# Nanobody variants against a RelE/ParE family toxin

Target, a bacterial type II toxin-antitoxin system RelE/ParE family toxin: MYRIQLARRAERGLRRIRQGDPTSYQRIAEAIRSLARDPQPAGVVKMAMFDPPAWRLRVGQYRVVYEIHETEVVIVGVNVAPRGEVYR

Starting nanobody, numbered sequentially along the chain: QVQLQESGGGLVQAGGSLRLSCATSTHTFSKYSMAWFRQAPGKEREFVAVLSWSGVFTDYANSVKNRFTISRDNAKNTVYLQMNSLKPEDTAVYYCAADDDRGIITTPSASNNWGQGTQVTVSS

Folding the sequences together gives this model.
């Protein structure tokens, strides 16, 4: 089980989504909580060009960007997914 | 370490409501992420609800969504769990947990700060 941490940018993104799209917010929150049990769910994409590498997961029209550390997952950002991003 | 004390448990008929409270003595309460867990006899402690320290992130176990609401009152250094439409399967000892590292408390091992628990019993 991983601990889940929220960076300030991720908190700001979640606040905006909760205000403007509360249904998607609920789905995003559930997806974030589920990362504690499985930080690499089906459909996740590794963004290996940076150090440390980041991961992105699509939830509807949004993406959750996060880092995986030894004992924790750090949610770096939550925002509208750029058009054309590939998710499997 | 933060001192946590739950209250508000009791016996209620199915369909009823209870509000649990978890009070602390520390004036730094607003820096803590808070969560509720519960433990039925013979089962492991399970996640019920979480509220991040900023209040932006909230989430609930699927079994309690739309029936339970977590909230906080920073003036009283208290977190609440409003439990509506209670069912016999909600019967458990309810525990609050706190974490001051901006973590989201999603598992029992994620926190060393626990209250002693308050019993909720829902009769059919």
């Amino acid at each position: 089980m991983y601990r889940i941490q929220l960076a300030r940018r991720a908190e700001r993104g979640l606040r905006r989504i909760r205000q403007g799209d509360p249904t998607s917010y609920q789905r995003i929150a559930e997806a974030i909580r589920s990362l504690a049990r499985d930080p690499q769910p089906a459909g996740v994409v590794k963004m290996a060009m940076f150090d440390p590498p980041a991961w992105r997961l699509r939830v509807g029209q949004y993406r959750v960007v996060y880092e995986i550390h030894e004992t924790e997952v750090v949610i770096v950002g939550v925002n509208v997914a750029p058009r054309g991003e590939v998710y499997r | 370490q933060v001192q946590l004390q739950e209250s508000g448990g009791g016996l209620v008929q199915a369909g009823g409501s209870l509000r649990l409270s978890c009070a602390t003595s520390t004036h730094t309460f607003s820096k803590y992420s808070m969560a509720w867990f519960r433990q039925a006899p013979g089962k492991e402690r399970e996640f019920v609800a979480v509220l991040s320290w900023s209040g932006v992130f909230t989430d609930y176990a699927n079994s309690v969504k739309n029936r339970f609401t977590i909230s906080r009152d920073n003036a009283k250094n208290t977190v609440y769990l409003q439990m509506n439409s209670l069912k016999p399967e909600d019967t458990a000892v309810y525990y609050c947990a706190a974490d001051d590292d901006r973590g989201i408390i999603t598992t029992p091992s994620a926190s060393n700060n626990w209250g002693q628990g308050t019993q909720v019993t829902v009769s059919s």

All structures and changes in binding described here are computational predictions, unconfirmed by measurement.

## S111Y

Predicted binding is weaker with S111Y, in CDR3, than for the starting design. Ser111 has no stable contact with the target, yet with tyrosine here the complex cannot be modelled confidently. The contacts do not explain the loss.

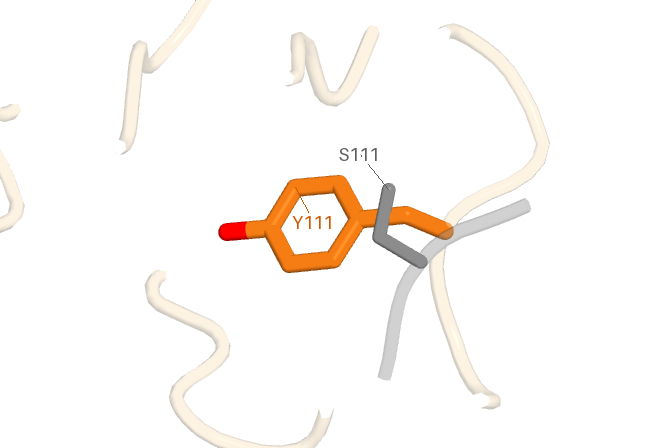
S111Y, with the old side chain gray and the new one orange; target residues, blue in the close-ups, are too distant to appear here. Dashes in these pictures mark polar contacts in a single prediction; the description keeps to bonds found in a majority of the models.

## T58P

The CDR2 mutation T58P is inferior by the score. The backbone of Thr58 hydrogen-bonds to target Tyr25, whereas the proline variant has no reliable pose. Whether that bond is involved is unclear, and the starting design remains the running best.

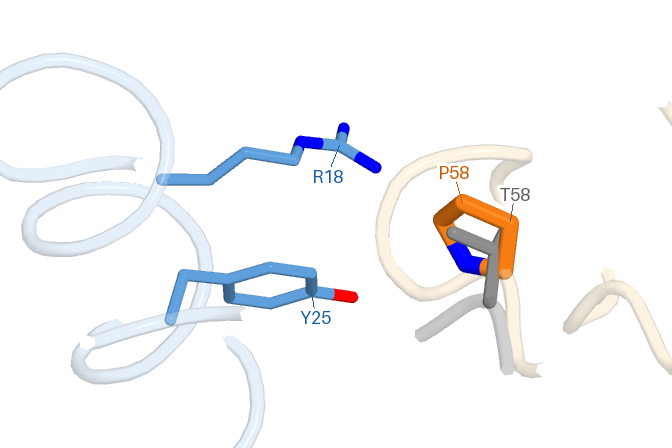
T58P near target Arg18 and Tyr25, with the variant superimposed on the earlier pose.

## T58D, D99T and I104V

Together, T58D, D99T and I104V make the nanobody less likely to bind, by the model. Besides altering position 58, they remove the CDR3 carboxylate that pairs with target Arg3 and shorten Ile104, which packs against target Ile4 and Leu6. The resulting pose is uncertain, and no single mutation can be blamed.

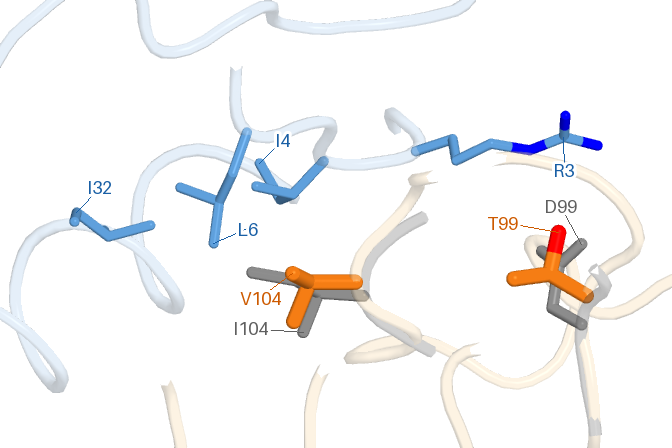
I104V and D99T with target Arg3, Ile4, Leu6 and Ile32.

## W53D

W53D leaves predicted binding about the same and is not retained. In CDR2, Trp53 lies against target Glu11 and hydrogen-bonds to it, while aspartate instead brings a like charge close. Tolerance of such an unfavorable exchange suggests that this side chain contributes little.

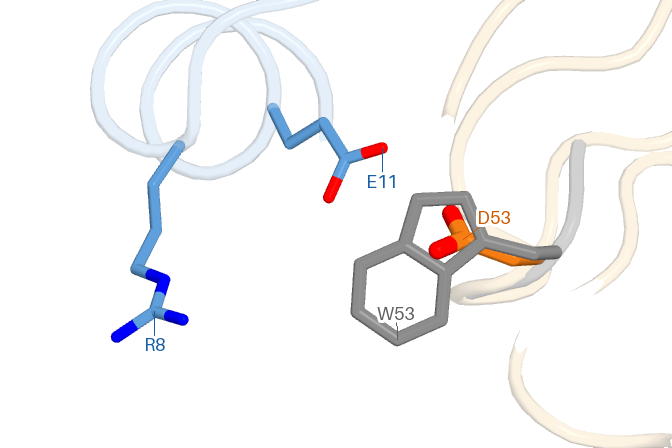
W53D beside target Arg8 and Glu11.

## R102G

By the score, R102G is comparable to the running best, which stays in place. Glycine removes a positive CDR3 charge near target Arg8 and only grazes Gln5. The backbone hydrogen bond to Gln5 passes from nanobody Gly103 to Asp101. Relieving the apparent repulsion brings no evident net benefit.

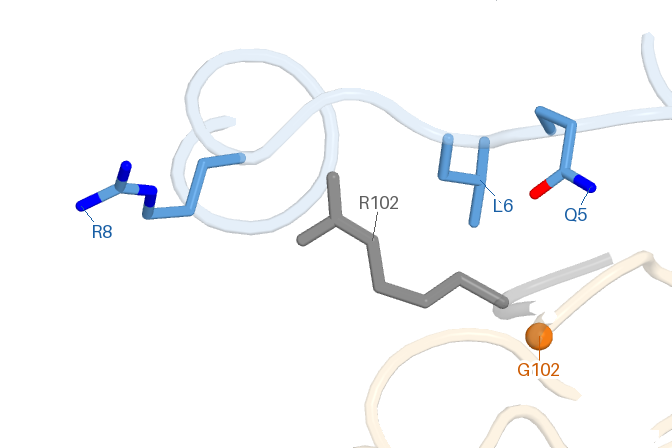
R102G with target Gln5, Leu6 and Arg8.

## V56Q

V56Q weakens predicted binding. Val56, in CDR2, rests against target Glu11, Leu14 and Arg15, and its backbone hydrogen-bonds to Arg18 and Tyr25. With glutamine, the model finds no dependable arrangement. A longer, polar side chain may fit poorly where compact valine meets the helix.

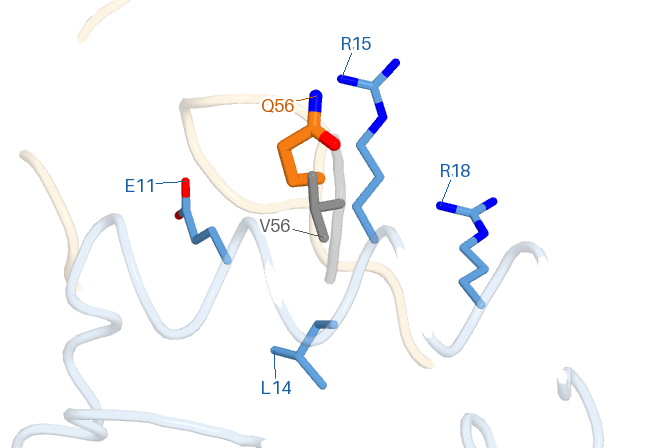
V56Q among target Glu11, Leu14, Arg15 and Arg18.

## I104E

The I104E variant is less likely to bind, by the model, and its placement is unresolved. Ile104 pairs backbone to backbone with Ile4 of a target strand and packs on Ile4 and Leu6. Burying a carboxylate against these hydrophobic residues is probably costly.

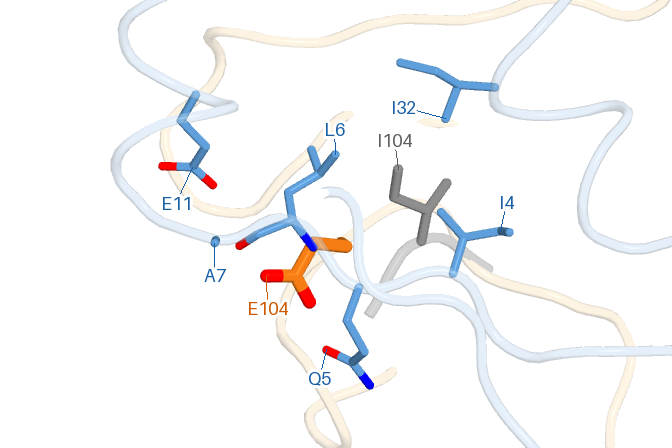
I104E overlaid on the earlier pose, with target Ile4, Gln5, Leu6, Ala7, Glu11 and Ile32.

## T58F

Predicted binding is stronger with T58F, which becomes the running best. Phenylalanine keeps the backbone hydrogen bond to target Tyr25 and adds packing against Arg18 and Tyr25. The gain plausibly comes from covering surface that threonine leaves unused.

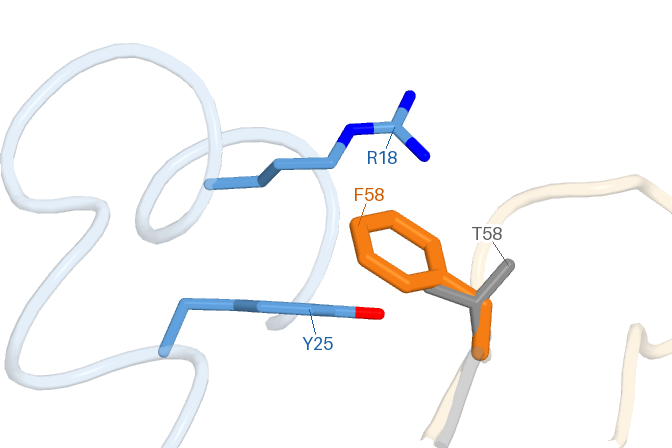
T58F next to target Arg18 and Tyr25.

## V56D, F57V and T106I

The combination of V56D, F57V and T106I is far inferior by the score. In the running best, Val56 packs on the target helix around Leu14, Phe57 on Leu6, Ala29 and Ile32, and Thr106 on Arg33. The variant yields no trustworthy complex. Adding charge and removing a ring could both disrupt the hydrophobic face of CDR2, but the three effects cannot be separated.

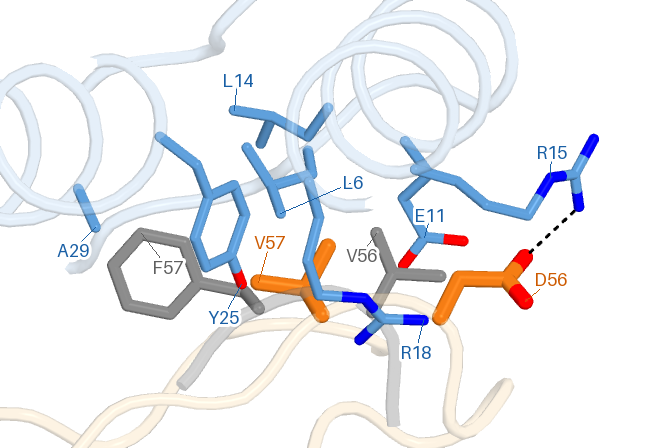
V56D and F57V with target Leu6, Glu11, Leu14, Arg15, Arg18, Tyr25 and Ala29.

## T106Y

T106Y makes predicted binding much stronger and joins Phe58 in the running best. Where threonine touches only target Arg33, the CDR3 tyrosine also reaches Ile4 and Ile32. Nanobody Phe57 gains packing on Leu14 and Tyr25, although Val56 loses its backbone bond to Tyr25. The large ring appears to fill space between the target's strand and helix.

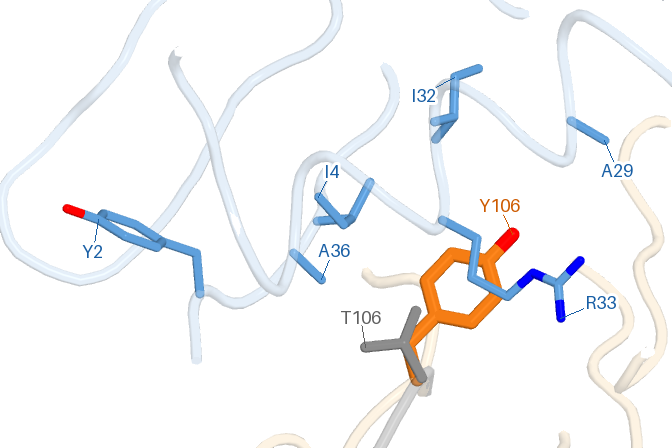
T106Y with target Tyr2, Ile4, Ala29, Ile32, Arg33 and Ala36.

## F58P, D99I and T107S

With F58P, D99I and T107S, the nanobody is more likely to bind, by the model, and all three are carried forward. Pro58 preserves the packing on target Arg18 and Tyr25 and the backbone bond to Tyr25. Asp99 no longer has a steady contact in the running best, and Ile99 merely brushes Arg3. Ser107 packs on Met1, as threonine does.

Elsewhere, nanobody Ile105 gains packing on Arg3, Ala110 gains a backbone hydrogen bond to it, and Tyr106 exchanges Ile4 for Ala36. Backbone bonds from Val56 to Arg18 and from Arg102 to Leu6 disappear. No mutation can be credited alone, but the contrast with T58P suggests that tolerance of proline depends on the surrounding sequence.

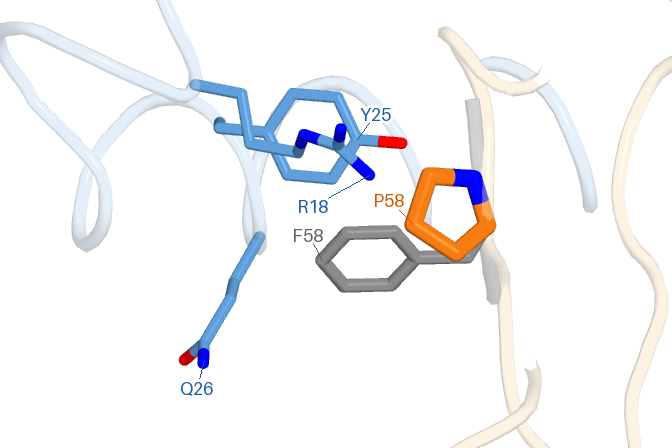
F58P beside target Arg18, Tyr25 and Gln26.

## I105S

Predicted binding is much weaker after I105S. Ile105 lies against target Arg3, and the serine variant cannot be positioned with confidence. A small polar residue probably fails to replace that packing, or to support the CDR3 conformation.

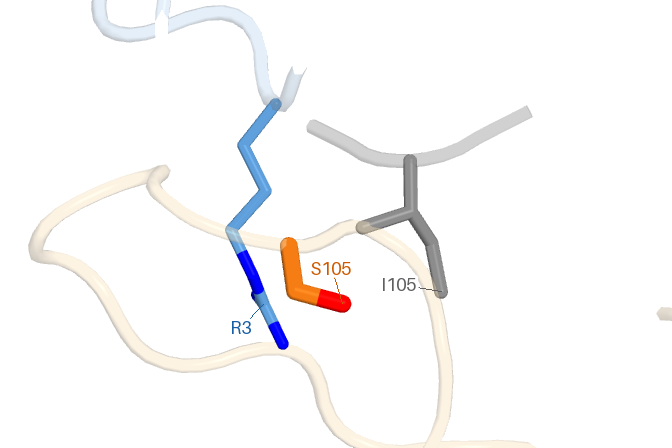
I105S and target Arg3, with the variant placed on the earlier pose.

## D100L, I104V and A110G

D100L, I104V and A110G together are far inferior by the score, with no convincing pose. Asp100 makes no persistent target contact, Ile104 packs on Ile4 and Leu6, and the Ala110 backbone bonds to Arg3. Reduced packing or a looser CDR3 might be responsible. I104V has now appeared in two lower-ranked variants, but neither isolates it.

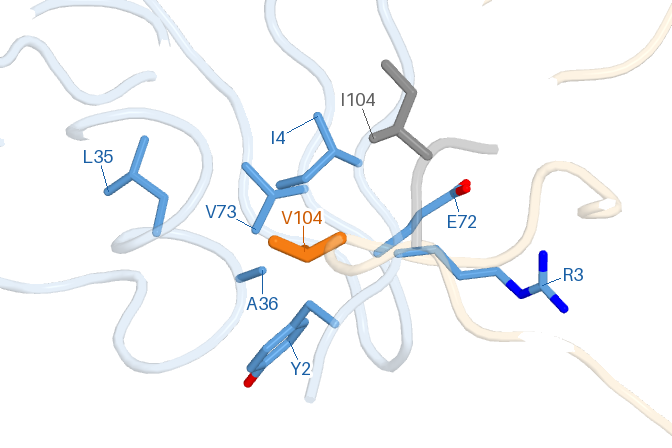
I104V superimposed on the earlier pose, with target Tyr2, Arg3, Ile4, Leu35, Ala36, Glu72 and Val73.

## G103I

By the model, G103I is much less likely to bind. Gly103 only skims target Arg3, Ile4 and Gln5, and isoleucine leaves the binding mode undetermined. The loop may need glycine's small size or backbone freedom to lie along this strand.

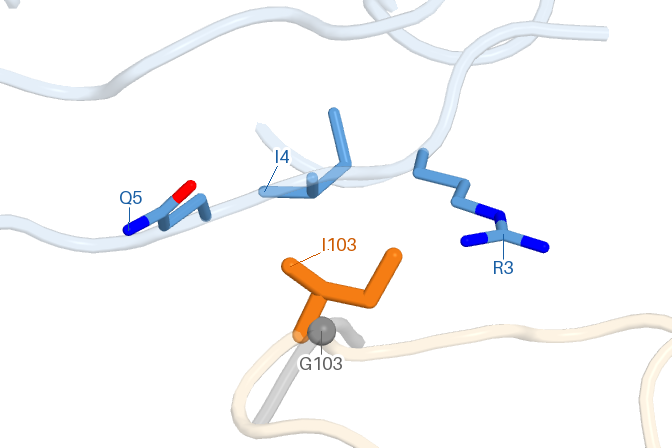
G103I alongside target Arg3, Ile4 and Gln5.

## D59K

D59K gives much weaker predicted binding. Asp59, in CDR2, packs on target Ala29 and forms a salt bridge with Arg33. No credible pose emerges with lysine, which presumably turns that attraction into repulsion.

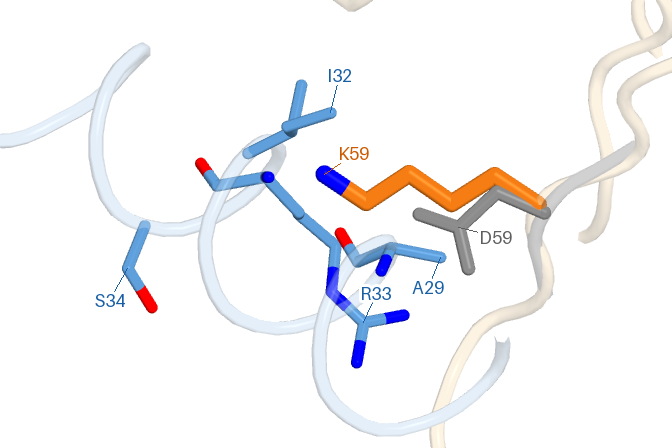
D59K mapped onto the earlier pose, near target Ala29, Ile32, Arg33 and Ser34.

## D101E, I104R and S107N

The variant carrying D101E, I104R and S107N is far inferior by the score and lacks a well-defined pose. It lengthens the acid paired with target Arg3, puts a charge against Ile4 and Leu6, and enlarges the residue on Met1. Arg104 is a plausible cause, given the result for I104E, but its effect is not isolated.

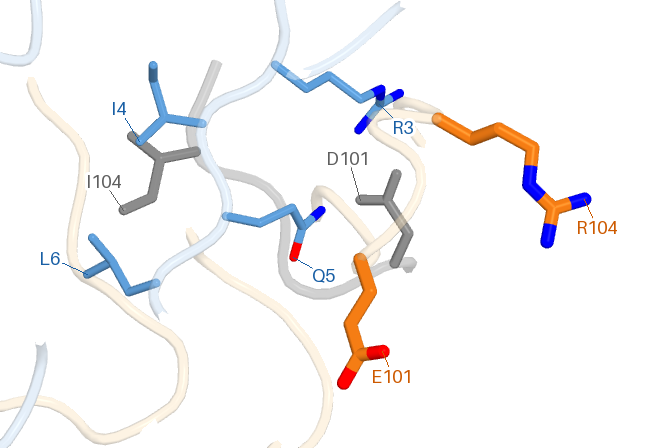
I104R and D101E overlaid on the earlier pose, with target Arg3, Ile4, Gln5 and Leu6.

## D101S

With D101S, predicted binding is much weaker. Asp101 packs against target Arg3, forms a salt bridge with it and bonds through its backbone to Gln5, whereas serine only glances off Gln5. The pose shifts, and nanobody Gly55, Ile104 and Ile105 lose their respective backbone bond to Arg18, packing on Ile4 and packing on Arg3. The salt bridge therefore seems to help orient the whole nanobody.

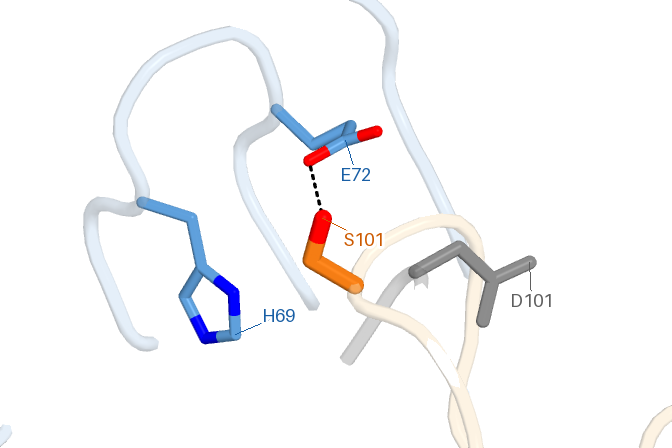
D101S with target His69 and Glu72, the previous nanobody superimposed on the new pose.

## Final design

The best design overall differs from the start by T58P, D99I, T106Y and T107S. Its predicted binding is much stronger, and its interface is modelled confidently.

Final sequence: QVQLQESGGGLVQAGGSLRLSCATSTHTFSKYSMAWFRQAPGKEREFVAVLSWSGVFPDYANSVKNRFTISRDNAKNTVYLQMNSLKPEDTAVYYCAAIDDRGIIYSPSASNNWGQGTQVTVSS

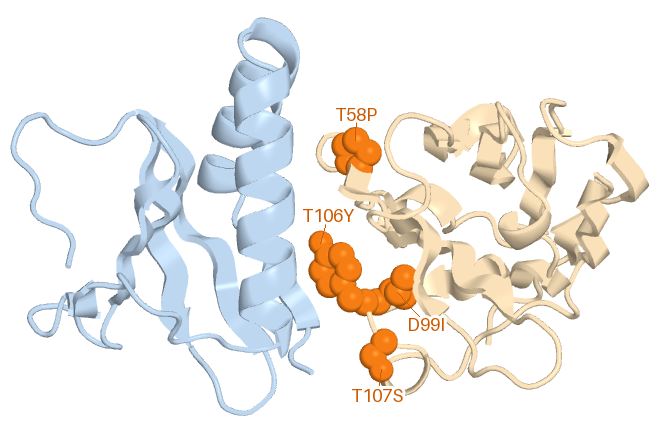
The final complex, with the target pale blue, the nanobody pale orange and the side chains that differ from the start as orange spheres.

## What the target favors

Along the target's first strand, the predictions favor hydrophobic CDR3 side chains held beside a salt bridge. Nanobody Asp101 pairs with Arg3, Ile105 packs on the same arginine, and Ile104 pairs with the strand backbone while covering Ile4 and Leu6. Position 103 is best left as glycine. Tyrosine at 106, against Arg33 and Ala36 in the final design, gives the largest predicted gain from a single mutation.

On the helices, the model favors compact Val56 against Glu11 and Arg15, aromatic Phe57 against Leu14, Tyr25, Ala29 and Ile32, and acidic Asp59 opposite Arg33. Position 58 appears to benefit from a ring that packs on Arg18 and Tyr25, either phenylalanine or, in the final background, proline. Positions 53 and 102 tolerate the substitutions tried.

The predictions disfavor polar or charged replacements at 56, 104 and 105, loss of the acid at 101, a positive charge at 59, and bulky residues at 103 or 111.